# An antibody Fv against a Roseobacteraceae DUF1127 protein

Target, a DUF1127 domain-containing protein or one domain of it: METTYTANSTTSWFSAPIEALRVNLQKRKIYRQTYCELSSLSDRALADLGLSRSMIKSLAREAAYGA

Starting Fv, heavy chain (HC) and light chain (LC): VH: QVQLQESGPGLVKPSETLSLTCTVSGGSISGRVSLWGWIRQPPGKGLEWIGSIYDGEDTYYNPSLKSRVTISVDTSKNQFSLKMNSMTAADTAVYYCARLRLKLDFSPILKTLFYIDYWGQGTLVTVSS VL: QSALTQPPSVSGAPGQRVAISCTGSSASIGRYNGVHWYQQLPRTAPKLLIYGNNKRPSGVPDRFSGSQSGTSASLVITGLQPEDEADYFCQSRQRGRPMLVFGTGTKVTVL

The site spans helical target residues between T34 and E62, the G50–S52 loop and the end of the chain. Initially, CDR-H3 meets target L38, L49, L51, M55 and L59, CDR-H1 and CDR-H2 lie against target M55 and S58, and the LC reaches target A47–L49 and M55. Numbering is sequential along each chain.

All structures and outcomes here come from computation, with no assay behind them. Each mutant is built on and compared with the incumbent, the best design so far.

## The HC loops along the site

The first mutant combines HC V33N, K103N and T112L. HC V33 rests on target S58, HC K103 grazes target E62, and HC T112 contacts target L49 and L51 while hydrogen-bonding to the L49 backbone. Swap in all three and the Fv ends up a weaker predicted binder, with no reliable placement on the target. Leucine cannot make the threonine's hydrogen bond, but no single mutation can be blamed.

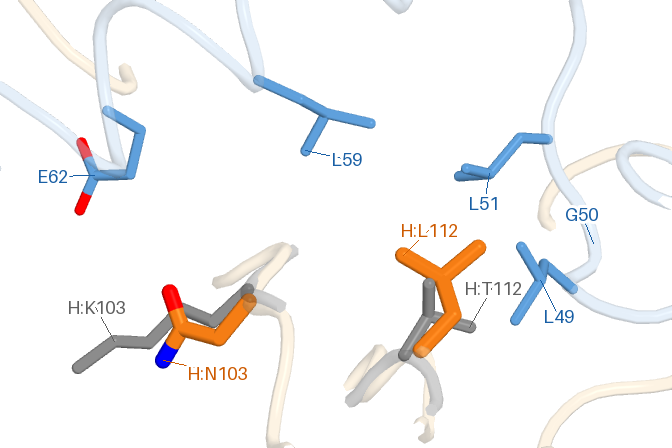
HC T112L and K103N near target L49, L51, L59 and E62, with old side chains gray, new ones orange and target residues blue. Here and below, any dashes link polar atoms that lie close in one sampled model; the text follows the consensus of the predictions, so the two can differ.

HC I29S changes a CDR-H1 residue that has no consistent target contact. It is predicted to enhance affinity and becomes the incumbent. The serine makes no lasting contact either, so any effect is probably indirect, perhaps through loop shape.

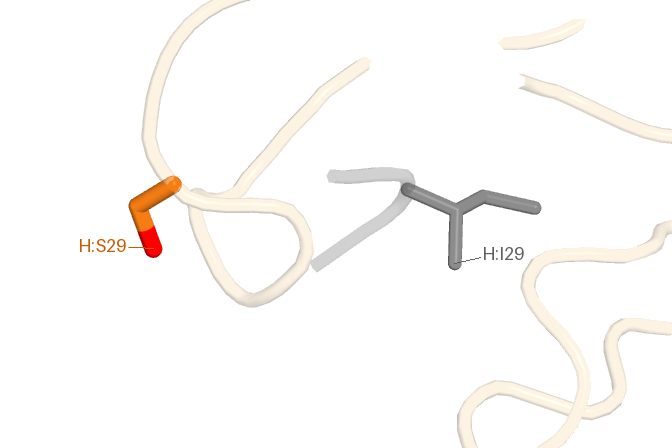
HC I29S, with no target residue near enough to draw.

HC T112S removes a methyl group from the threonine that sits against target L49 and L51. The computed binding call is weakened relative to the incumbent, and the complex is not reliably modelled. Serine keeps a hydroxyl, which suggests that threonine's branched shape matters too, filling space between the leucines or orienting the hydrogen bond.

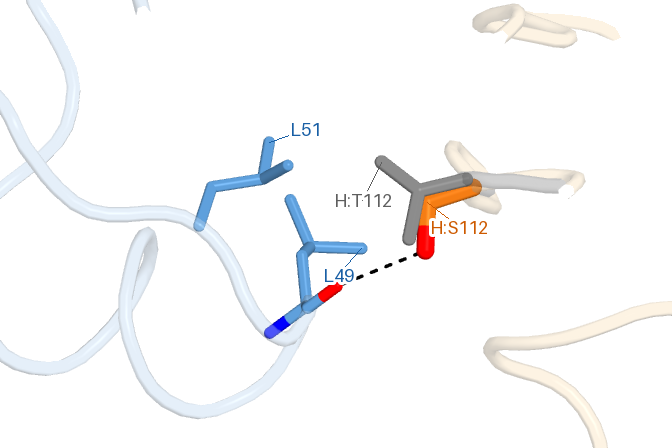
HC T112S beside target L49 and L51.

HC Y54W enlarges a CDR-H2 ring lying against target M55. Predicted affinity falls below the incumbent's. The tryptophan touches target M55 and S58, and HC V33 reaches target E62, but HC L102 loses target L51 and LC R93 loses its packing with target L49. The larger ring may shift the Fv away from those leucines.

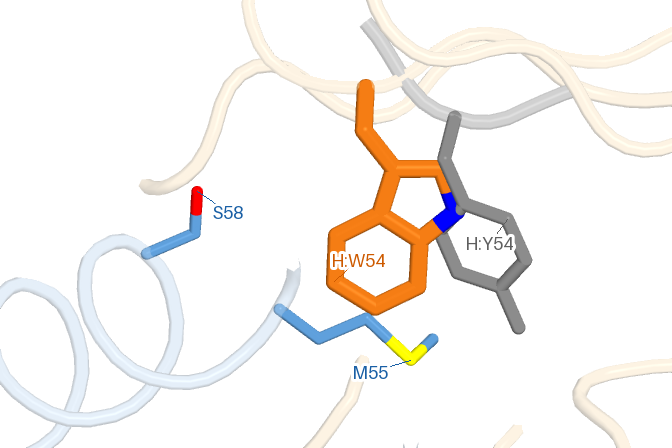
HC Y54W beside target M55 and S58.

HC K111V replaces a CDR-H3 lysine that only brushes target L49. Modelled binding deteriorates, and the Fv finds no dependable position. So light a contact does not explain the loss; a branched valine may alter the loop next to HC T112.

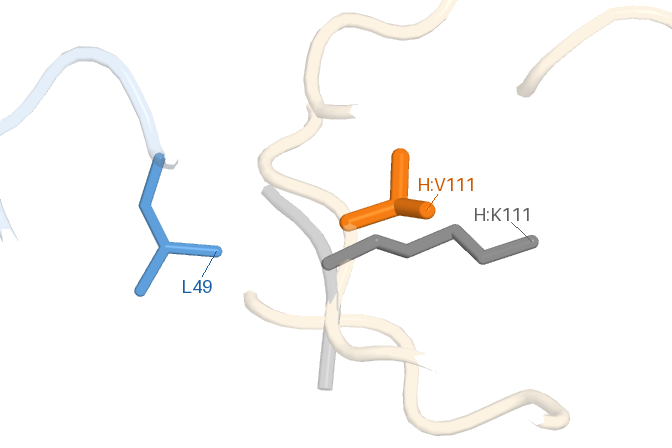
HC K111V near target L49.

With HC Y60L, another CDR-H2 ring touching target M55 becomes aliphatic. The Fv is expected to bind about as well as the incumbent, which stays. The leucine has no consistent contact, but HC V33 gains target E62 and HC D55 hydrogen-bonds to target S58, possibly compensating.

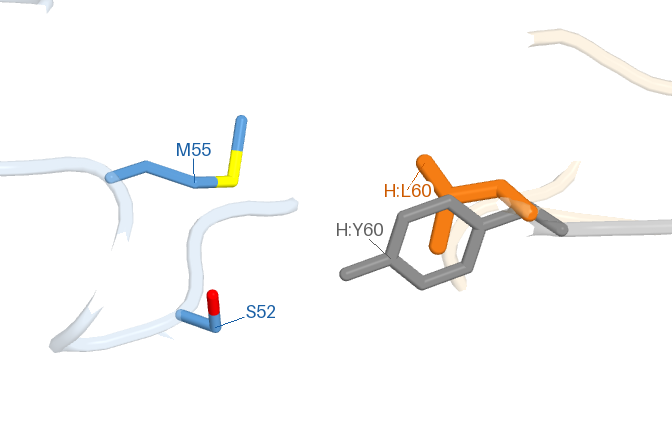
HC Y60L near target S52 and M55.

HC L104F puts a ring in place of a CDR-H3 leucine that now rests against target L59. The change is predicted to reduce affinity sharply, and no trustworthy arrangement emerges. Both residues are hydrophobic, so the likely problem is the size and rigidity of phenylalanine.

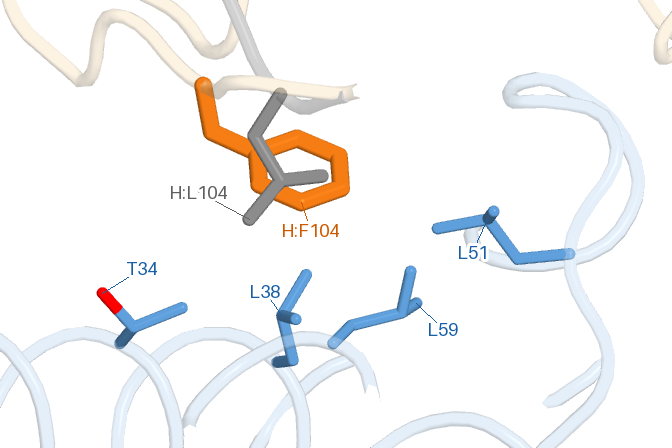
HC L104F among target T34, L38, L51 and L59.

## CDR-L3 and the neighbouring HC loops

LC P98Y replaces a proline in faint contact with target G50 and M55. The computed call is essentially unchanged, so the incumbent stays. The tyrosine lies against target G50 and L51 and hydrogen-bonds to the L51 backbone. HC V33 gains target L59 and a backbone hydrogen bond with target E62, and HC L102 gains target M55. However, LC R95 loses its salt bridge to target D48, which may offset these gains.

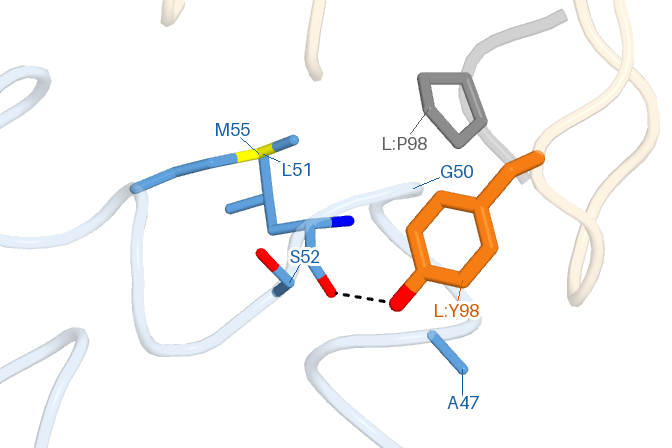
LC P98Y near target G50, L51 and M55.

LC P98L gives the same lightly touching position an aliphatic side chain. Predicted affinity stands above the incumbent's, and the mutation is carried forward. The leucine settles against target G50. The HC gains seen with tyrosine recur and the salt bridge survives, although HC L102 lets go of target L59. A moderate nonpolar side chain may fit here with less disturbance to CDR-L3.

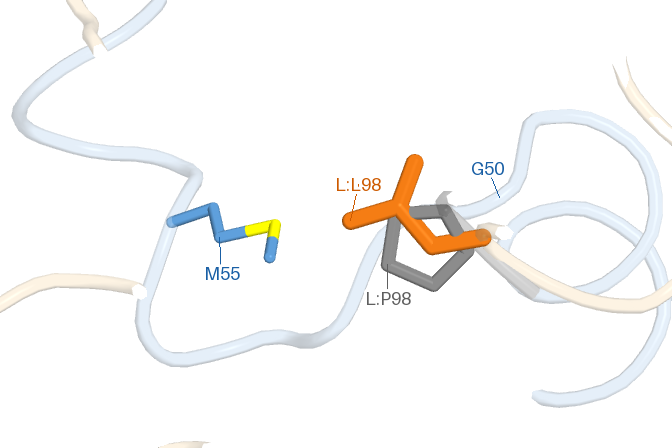
LC P98L beside target G50 and M55.

The next mutant joins HC Y54V, HC L110I and LC R95L. The old residues touch target M55, L49 and D48 respectively, the last through a salt bridge. Modelled binding deteriorates severely, leaving the Fv's placement uncertain. Losing a ring, reshaping a hydrophobic contact and removing a charge could each contribute; their effects cannot be separated.

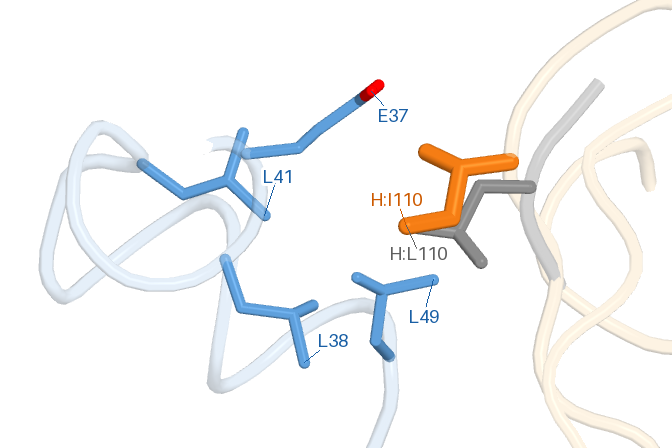
HC L110I among target E37, L38, L41 and L49.

## The edges of the site

HC E57N, F106Y and I116F are introduced together. HC F106 skims target T34 and E37, while the other two make no regular contact. The Fv ends up a stronger predicted binder, and all three are kept. HC Y106 lies against target E37 and hydrogen-bonds to it, whereas HC N57 and F116 remain without steady partners. HC D58 gains a hydrogen bond to target S54, HC F114 meets target G50, and HC L102 trades target M55 for L59. A hydroxyl suits a glutamate neighbour, but its contribution is not isolated.

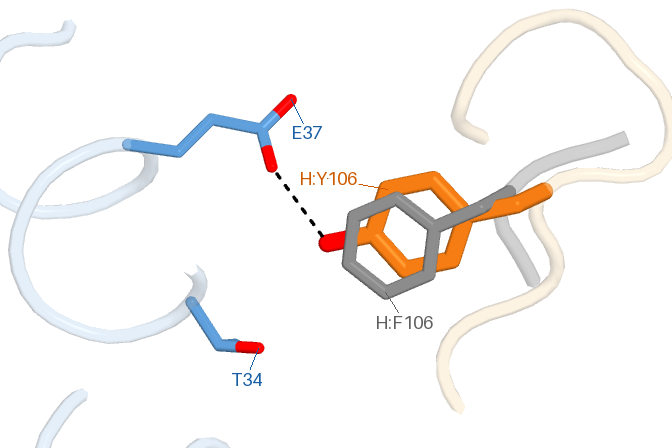
HC F106Y beside target T34 and E37.

LC Y32G strips the side chain from a CDR-L1 residue lying against target D48. The mutation is predicted to be roughly affinity-neutral and is not kept. Glycine only grazes target L49, so the ring's contact appears to contribute little.

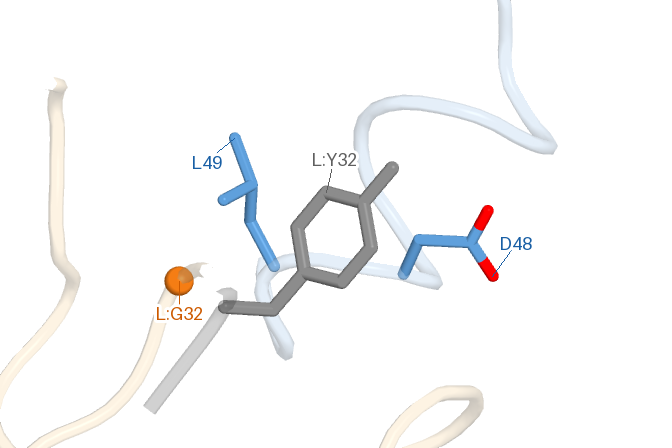
LC Y32G near target D48 and L49.

HC R32E reverses the charge of a CDR-H1 residue touching target A67. The computed call is improved, making this the incumbent. The glutamate still touches target A67, and HC Y60 gains a hydrogen bond to target S52. No new salt bridge accounts for the result, so a small shift in seating may be responsible.

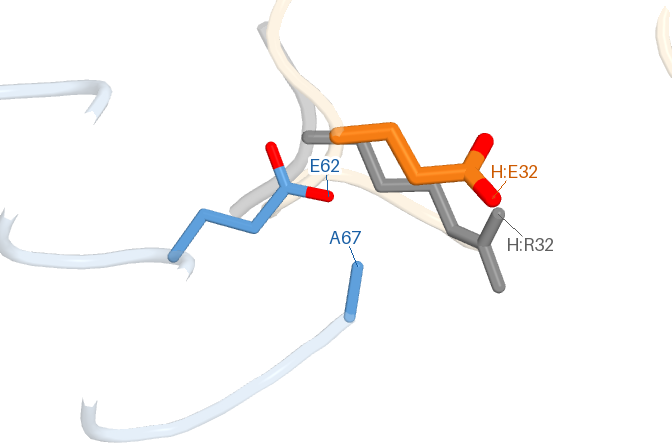
HC R32E near target E62 and A67.

## CDR-L3 at the target loop

LC L98R puts a charge where the leucine now only lightly touches target G50 and M55. Predicted affinity drops below the incumbent's. Arginine contacts both and hydrogen-bonds to the G50 backbone, while HC Y60 loses its bond to target S52. As with tyrosine, a backbone hydrogen bond brings no net benefit, and a long polar side chain may disturb neighbouring contacts.

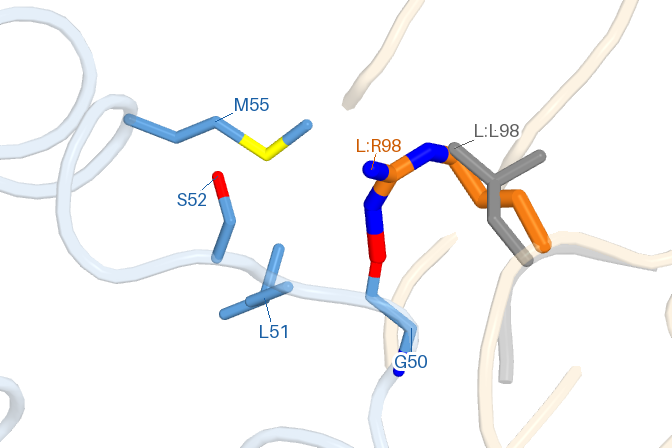
LC L98R near target G50, S52 and M55.

LC R93E replaces an arginine that lies along target L49 and G50 and hydrogen-bonds to the backbone of target D48 and L49. Modelled binding deteriorates steeply. The glutamate makes only marginal contact, and LC R97 loses its backbone hydrogen bond with target A47, although LC L98 moves against target G50. Glutamate cannot donate to backbone carbonyls and may also be repelled by target D48.

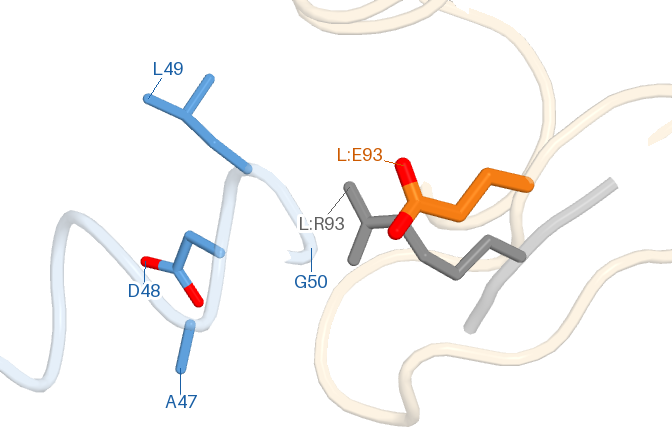
LC R93E near target A47, D48, L49 and G50.

## What the target favors

The best design carries HC I29S, R32E, E57N, F106Y and I116F with LC P98L. It is predicted to bind far better than the start, with a confidently modelled interface.

Final Fv: VH: QVQLQESGPGLVKPSETLSLTCTVSGGSSSGEVSLWGWIRQPPGKGLEWIGSIYDGNDTYYNPSLKSRVTISVDTSKNQFSLKMNSMTAADTAVYYCARLRLKLDYSPILKTLFYFDYWGQGTLVTVSS VL: QSALTQPPSVSGAPGQRVAISCTGSSASIGRYNGVHWYQQLPRTAPKLLIYGNNKRPSGVPDRFSGSQSGTSASLVITGLQPEDEADYFCQSRQRGRLMLVFGTGTKVTVL

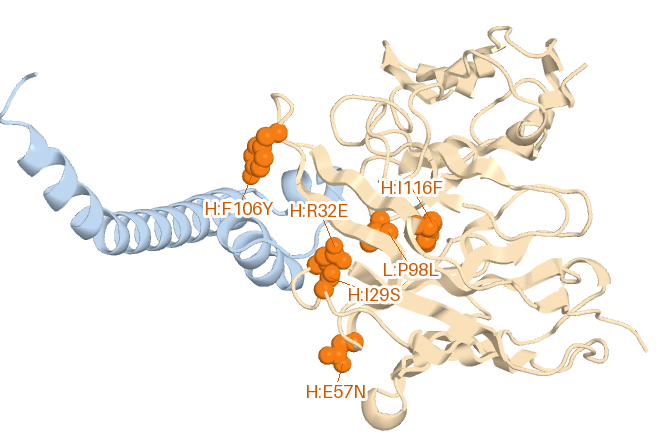
The final complex, with the target pale blue, the Fv pale orange and side chains that differ from the start as orange spheres.

The predictions favor closely fitted nonpolar side chains against target L49, L51 and L59, supplied by HC L102, L104 and L110. They also favor hydrogen-bond donors at the target D48–L49 backbone: threonine at HC 112 and arginine at LC 93. Tyrosine suits HC 54 beside target M55, and leucine is the best residue tried at LC 98.

Around this core, the best model has polar pairs between HC Y106 and target E37, HC D58 and target S54, and HC R101 and target E62, none tested alone. Serine at HC 29 and glutamate at HC 32 are favored for reasons the contacts leave open. HC 60 and LC 32 tolerated smaller residues when tested.

The predictions argue against larger side chains at HC 54 and 104, serine at HC 112, valine at HC 111, arginine at LC 98 and an acid at LC 93.